Editing a minibinder against a cupin type-2 domain-containing protein

Our target is a cupin type-2 domain-containing protein from Candidatus Rokubacteria bacterium.

Here is the target sequence: MEERAMDELKVVRLDETEIVKFGPDAVYQLILGDDEGTTPIRTGIQTSQPGYVAPVHSHPYMEVLHILDGVAEAWLDGQEDRKVTLRKSDTIAIPPELPHSFRVVGDEVLRLLGTHASPKRIVNYKDGVKSDARGYRVLEP

And here is the starting binder: GKIDYSKYDPEELMLKFLVASSDEIKAEIYEYMREEYGPDFRDFFRSIAEENGLADFFDKDSDKIEKLLQ

Co-folded model of the target and the binder:
Amino acid sequence: MEERAMDELKVVRLDETEIVKFGPDAVYQLILGDDEGTTPIRTGIQTSQPGYVAPVHSHPYMEVLHILDGVAEAWLDGQEDRKVTLRKSDTIAIPPELPHSFRVVGDEVLRLLGTHASPKRIVNYKDGVKSDARGYRVLEP
Amino acid sequence: GKIDYSKYDPEELMLKFLVASSDEIKAEIYEYMREEYGPDFRDFFRSIAEENGLADFFDKDSDKIEKLLQ
């Protein structure tokens, strides 16, 4: 007998979510998803300070980034000359298997909503750094 | 409902402050820090932020909130 998740509204209050450190300049709050992979997609908010540059990485699934606040530049690895500037309300979709990165532009905090078309967080880092069991990048002390 | 901040340790509280979804909630957390940790709370939380590499983040947000509370 399987319980139907679609029978009830699921509410997540952002200020009550766990905060995961992505480094000295960035943190992440998972909004939709869990460690067991029970949701068809995962969403979360990354808050990044001026100076932040994401590690070059890819996913075996589509990732969508929507800018809530601040300004970012994003690019595919090896195509930095085709970088795009993203401002509040802009959305970028990154196809599966394409290594990419982004950085915070200017002196304002960047907040973005990230969506992973996957029940599990899977990240392949170009630099070979491993993810933990929850799919988060292992940070150096 | 109001968030119960008493269940968070100082590091969690500092992080919640930095990523609060609105200035209203940031101010709530800041006043809780002041009330619970006393008059030296800002130096105390700044040291925690510094240990996490977030001191500049904390300073900017604290300055902003203190202006709003004046």
């Amino acid at each position: 007998m399987e319980e139907r998740a679609m029978d009830e509204l699921k509410v997540v209050r952002l200020d009550e979510t766990e905060i995961v450190k992505f480094g000295p300049d960035a943190v992440y709050q998972l909004i939709l998803g869990d460690d067991e992979g029970t949701t068809p997609i995962r969403t979360g908010i990354q808050t990044s300070q001026p100076g932040y540059v994401a590690p070059v990485h890819s996913h075996p699934y589509m990732e969508v980034l929507h800018i809530l606040d601040g300004v970012a530049e994003a690019w595919l690895d090896g195509q930095e000359d085709r970088k795009v500037t993203l401002r509040k309300s802009d959305t970028i979709a990154i196809p599966p298997e394409l290594p990419h990165s982004f950085r915070v532009v200017g002196d304002e905090v960047l907040r973005l909503l990230g969506t992973h078309a996957s029940p599990k967080r899977i990240v392949n880092y170009k630099d070979g750094v491993k993810s933990d069991a929850r799919g988060y990048r292992v940070l150096e002390p | 409902g109001k968030i119960d901040y008493s269940k968070y340790d100082p590091e969690e509280l500092m992080l919640k402050f930095l990523v609060a979804s609105s200035d209203e909630i940031k101010a709530e957390i800041y006043e809780y820090m002041r009330e619970e940790y006393g008059p030296d709370f800002r130096d105390f939380f700044r040291s925690i932020a510094e240990e996490n590499g977030l001191a500049d983040f904390f300073d900017k947000d604290s300055d902003k909130i203190e202006k709003l509370l004046q």

Every structure and outcome here is a computed prediction, and none comes from an experiment.

We begin in the binder's first helix. With K16I/V19S in place, the binder is predicted to fall far below the parent sequence, our best design at any given point. In the parent, K16 hydrogen-bonds to the backbone of target D15 and T17 and rests on target I19, while V19 nestles against target I19, Q29 and T47. The mutant cannot be placed reliably on the target. Isoleucine's side chain cannot hydrogen-bond and serine offers little nonpolar surface, so either edit could be responsible.

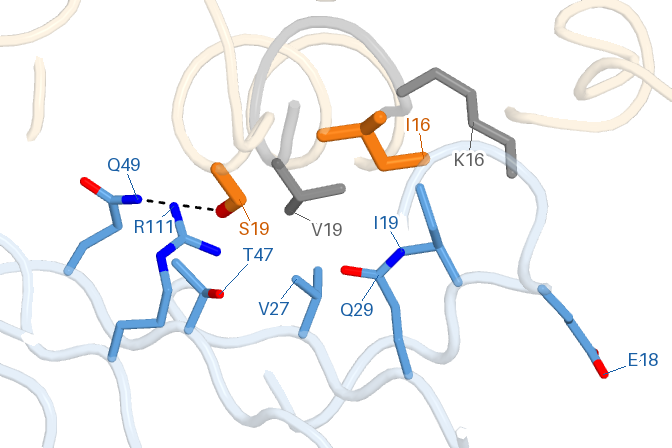
V19S and K16I near target I19, Q29 and T47, with old side chains in gray, new ones in orange and target residues in blue. In every panel, a dashed line is a polar contact in that particular model; the description keeps to bonds found in a majority of the models.

In the S21H/L54V mutant, predicted binding is weaker than in the parent sequence. Binder S21, in a loop, hydrogen-bonds to target D15 through both backbone and side chain, whereas L54, in helix 4, only grazes target P24. No dependable binding position emerges after the edits. Serine has more to lose, though this pair cannot separate the effects.

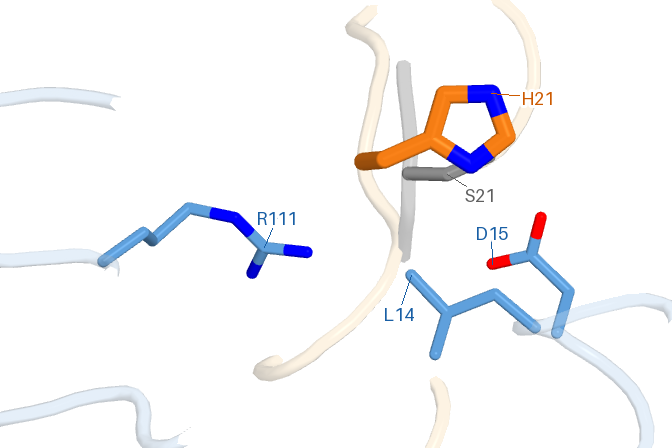
S21H laid onto the parent's pose, near target L14, D15 and R111.

The binder with N52Q, in helix 3, roughly matches the parent sequence in predicted binding. Asparagine hydrogen-bonds to target K21, while the longer glutamine just brushes target K21 and P24. That hydrogen bond therefore looks dispensable, but with nothing gained, N52 stays.

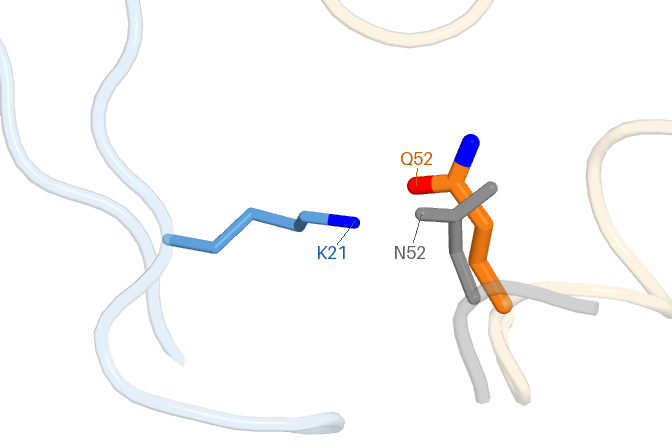
N52Q beside target K21.

Next, M33L/D61Q, in helices 2 and 4, seems to enhance predicted affinity. Neither position keeps up contact with the target before or after, and binder K16 even loses its hydrogen bond to the backbone of target T17. The contacts do not explain this gain. Both edits enter the parent sequence.

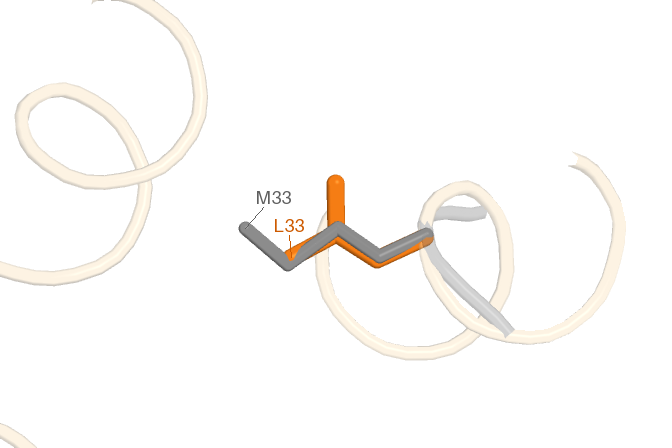
M33L, with no target residue close enough to draw.

Our calculations indicate that A20G/L54E is about neutral toward complex formation. Binder loop position 20 skims target D15 as either alanine or glycine. L54, which lies against target Q49 in the current parent, becomes a glutamate in faint contact with target P24, V27 and Q49. Leucine's packing here may be worth little. Neither edit is kept.

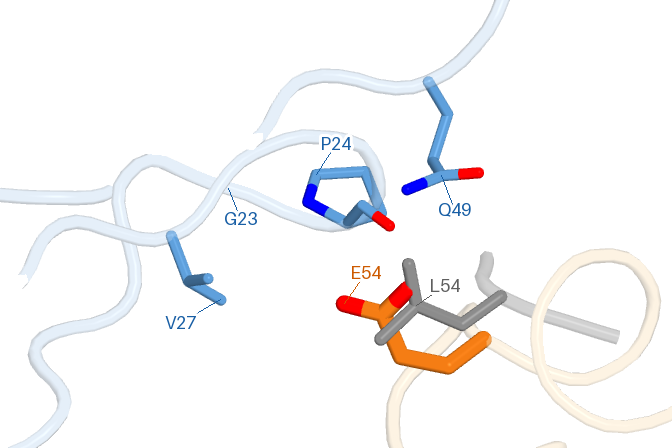
L54E near target P24, V27 and Q49.

For S21Y/G53T, the predicted standing is far below the parent sequence. Both are loop positions: S21 holds target D15, and G53 sits at the fringe of target P24 and Q49. The mutant finds no convincing fit. Tyrosine may be too large for serine's place, and threonine may strain a turn that suits glycine.

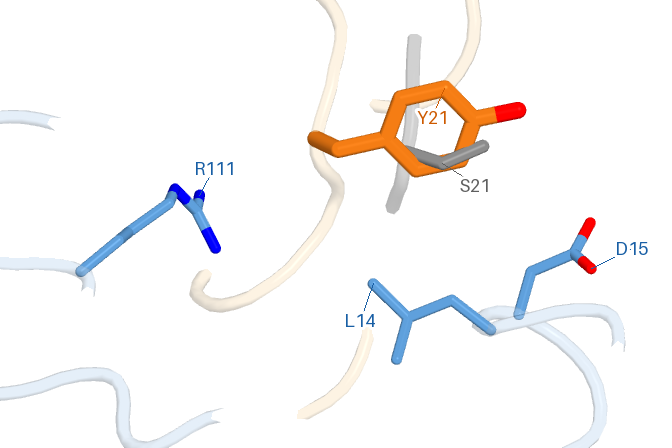
S21Y near target L14, D15 and R111.

With L15V in place, the binder is predicted to underperform the parent sequence by a wide margin. Binder L15 reaches from helix 1 to target I19, and with valine the complex becomes uncertain. Valine is also hydrophobic, but it is shorter and less comfortable in a helix, so reach and shape probably matter here.

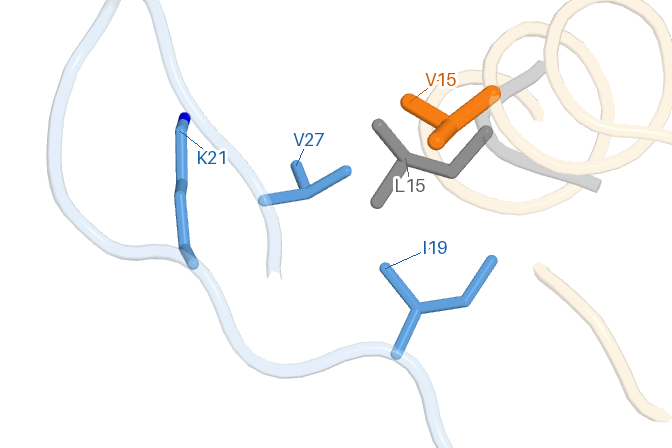
L15V near target I19, K21 and V27.

In the V19N/I25Y mutant, modelled binding is much weaker than in the parent sequence. V19 normally covers target I19, Q29 and T47, and binder I25, in helix 2, leans on target D15. We get no trustworthy arrangement for the mutant. A polar amide may suit valine's patch poorly, or tyrosine may crowd the aspartate.

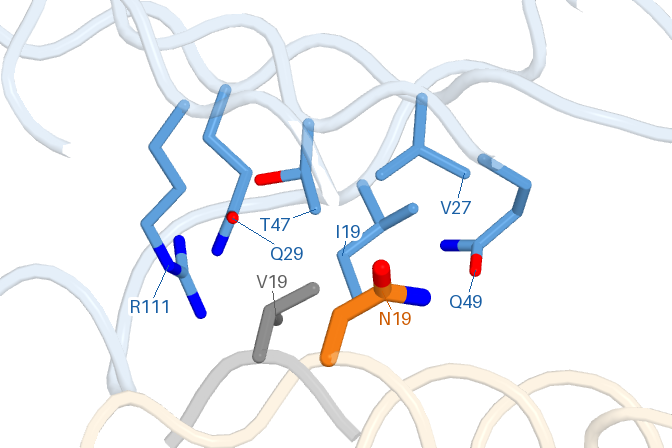
V19N near target I19, Q29 and T47.

The binder with K16L/A20V is expected to trail far behind the parent sequence. Its placement is unresolved, so we reason from the parent, where K16 touches target I19 and hydrogen-bonds to the backbone of target D15. Leucine could preserve the nonpolar contact but not the bond. Valine also adds bulk where A20 lightly meets D15, so the cause remains open.

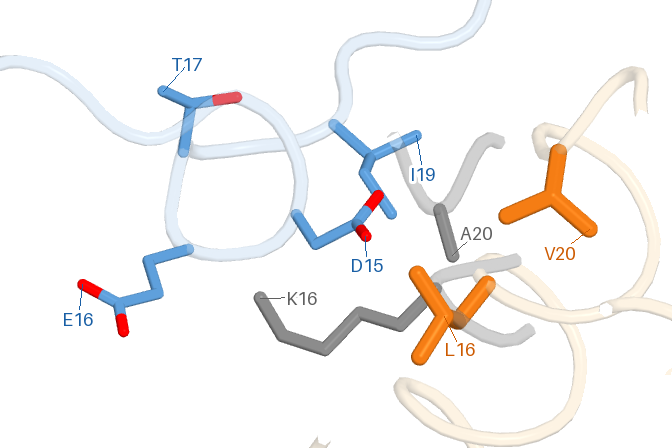
K16L and A20V near target D15, T17 and I19.

L15K seems to diminish predicted affinity sharply. The leucine that lies against target I19 becomes a charged residue, and the binder has no well-defined position. Lysine has length, but it would bring positive charge to a nonpolar contact near target K21. Together with the valine result, this suggests a need for both reach and hydrophobicity.

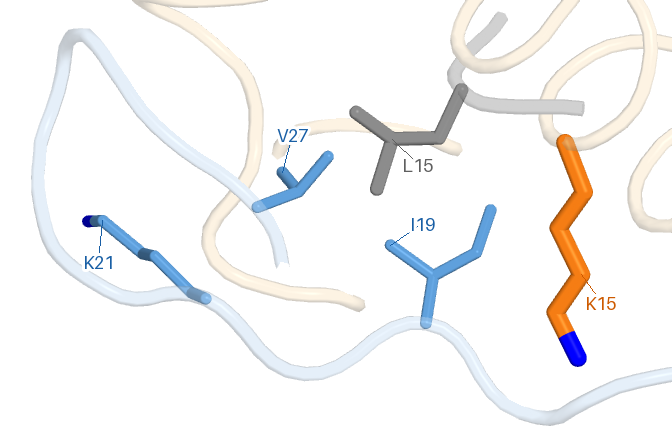
L15K near target I19, K21 and V27.

Our calculations indicate that S21Y alone strongly disfavors complex formation. Again we cannot place the binder with confidence, so this edit does harm even without G53T. Tyrosine has a hydroxyl, but holds it far from the backbone, and probably cannot reproduce serine's compact grip on target D15.

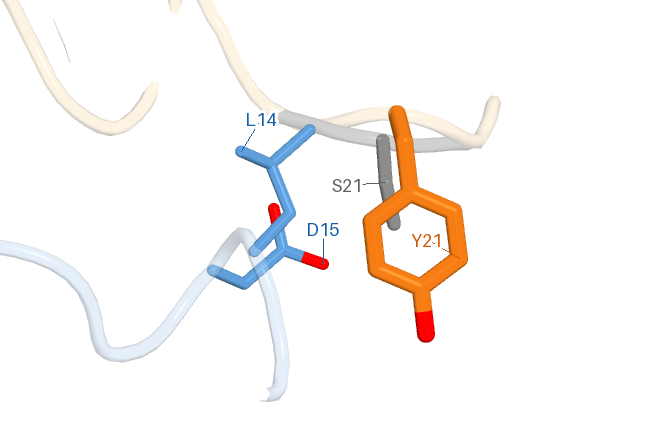
S21Y laid onto the parent's pose, beside target L14 and D15.

For A20Y/L54F, predicted binding lands well below that of the parent sequence. A20 has only a glancing contact with target D15, and L54 rests on target Q49. With aromatic rings at both positions, no reliable complex appears. Crowding is plausible at either site.

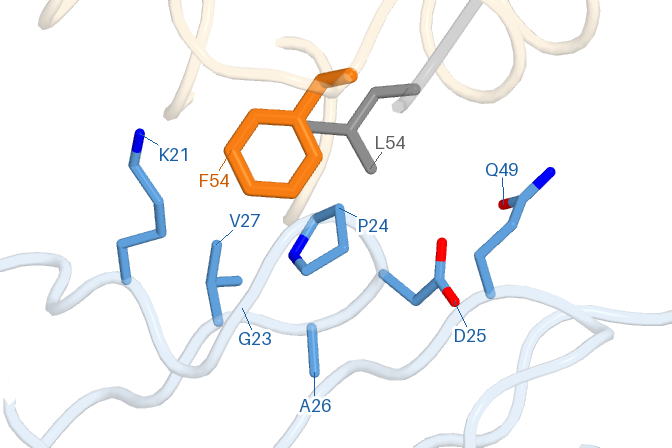
L54F near target P24, V27 and Q49.

With F57D in place, in helix 4, the binder is predicted to outperform the parent sequence. Phenylalanine lies across target T47, Q49 and V109, while aspartate only just reaches Q49 and V109. So we have less contact and a better outcome, which packing alone cannot explain. Perhaps a smaller, polar residue suits this partly polar surface. F57D is carried forward.

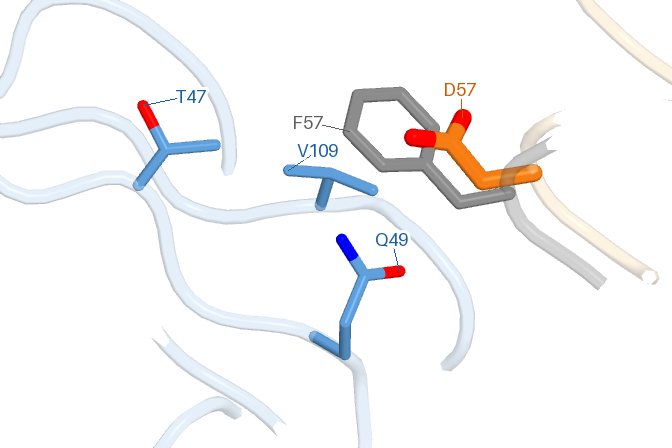
F57D near target T47, Q49 and V109.

In the G1S/L54A mutant, computed binding is stronger than in the parent sequence. Binder position 1 has no lasting target contact either way, and alanine keeps leucine's contact with target Q49. Elsewhere, binder L15 gains packing against target V27 and binder D57 against target V109, while binder I3 lets go of target E16. A smaller residue at 54 may let the helices settle differently, though we cannot exclude a contribution from G1S. Both edits join the parent sequence.

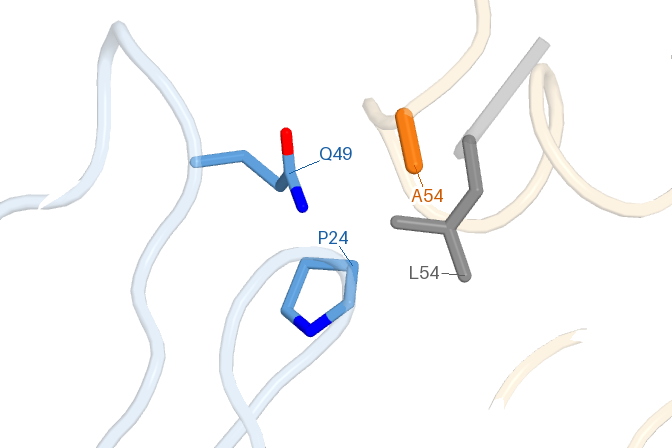
L54A beside target P24 and Q49.

The binder with V19P/S21K is predicted to fall far short of the parent sequence. These edits alter both the packing against target I19, Q29 and T47 and the hydrogen bonding to target D15, leaving no clear binding mode. Proline may distort helix 1, and lysine, despite a charge that complements aspartate, may be too long to replace serine.

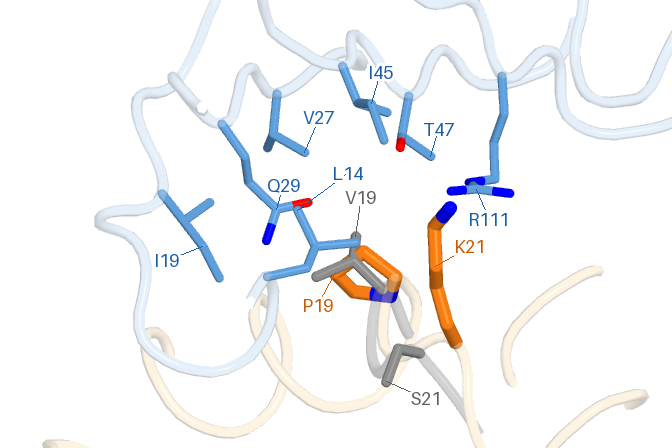
V19P and S21K laid onto the parent's pose, near target L14, I19, Q29 and T47.

I25A/A54L seems to reduce predicted affinity greatly. Binder I25 sits snugly against target D15, which alanine hardly reaches. The restored leucine still meets target Q49, but binder L15 loses target V27 and binder I3 regains target E16, reversing shifts we saw with G1S/L54A. Lost packing at 25 and added bulk at 54 may both contribute.

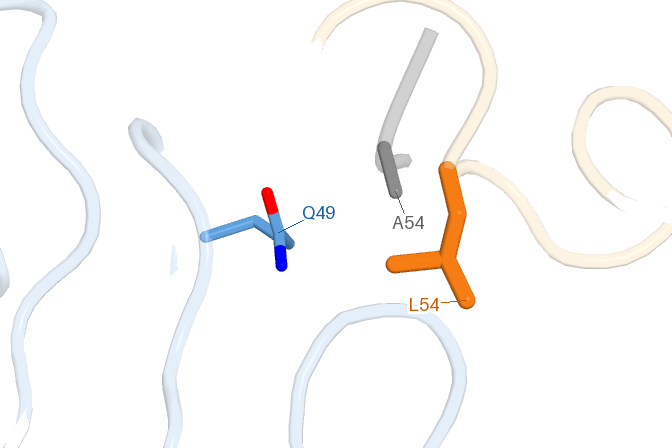
A54L beside target Q49.

Our calculations indicate that E51W, in helix 3, is roughly neutral toward complex formation. Glutamate and tryptophan each merely graze target P24, so the large ring apparently finds nothing more to hold. The parent sequence keeps E51.

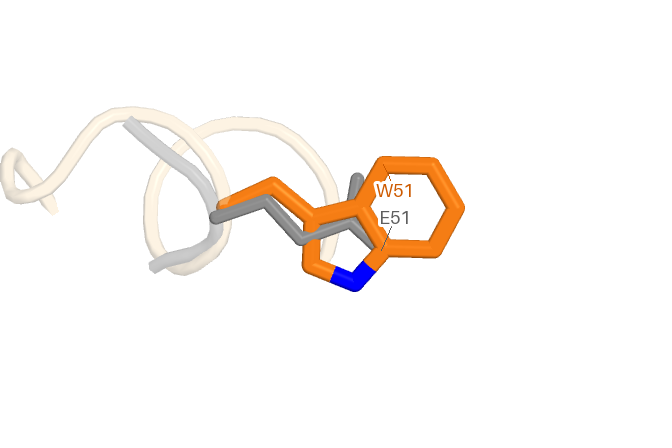
E51W, with no target residue near enough to draw.

For A54K, the predicted standing is below the parent sequence. Lysine retains alanine's contact with target Q49 and adds a hydrogen bond to the backbone of target P24. Binder K60 also bonds to the backbone of target D107, and binder I3 regains target E16. Yet binder L15 again loses target V27. That nonpolar contact may be worth more than the new hydrogen bonds, which must compete with water. A54 stays.

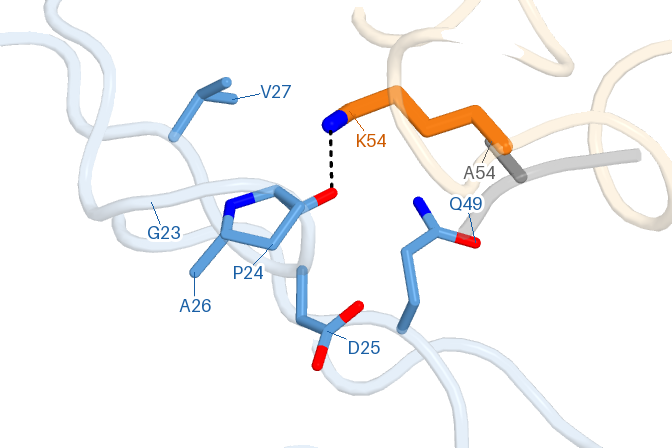
A54K near target P24, V27 and Q49.

Our best design overall therefore carries G1S/M33L/L54A/F57D/D61Q. Its modelled interface is confident, and it is predicted to bind far better than the starting binder.

Here is its sequence: SKIDYSKYDPEELMLKFLVASSDEIKAEIYEYLREEYGPDFRDFFRSIAEENGAADDFDKQSDKIEKLLQ

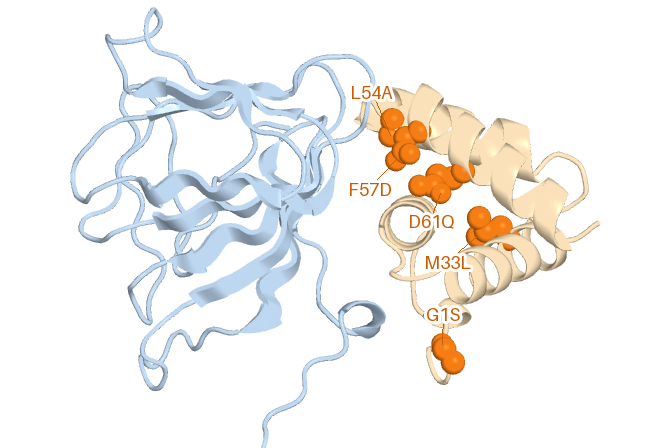
The final complex, with the target in pale blue, the binder in pale orange and side chains that differ from the start as orange spheres.

So what does this target want? The predictions favor a nonpolar center on binder helix 1, with leucine at 15 reaching target I19 and V27, and valine at 19 covering target I19, Q29 and T47. Around target D15, they favor a small hydrogen-bonding serine at binder position 21, a lysine at 16 to reach the backbone, and an isoleucine at 25 for packing. Single edits support the choices at 15 and 21, while those at 16, 19 and 25 rest on paired edits.

On binder helix 4, facing target Q49 and V109, the predictions favor smaller side chains, alanine at 54 and aspartate at 57, while positions 51 and 52 in helix 3 tolerate the replacements tried. They argue against shortening or charging position 15, putting bulk at 21 and, less certainly, placing polar residues or proline at 19. They also caution against adding contacts for their own sake, since an extra hydrogen bond at the edge can come with poorer packing at the center.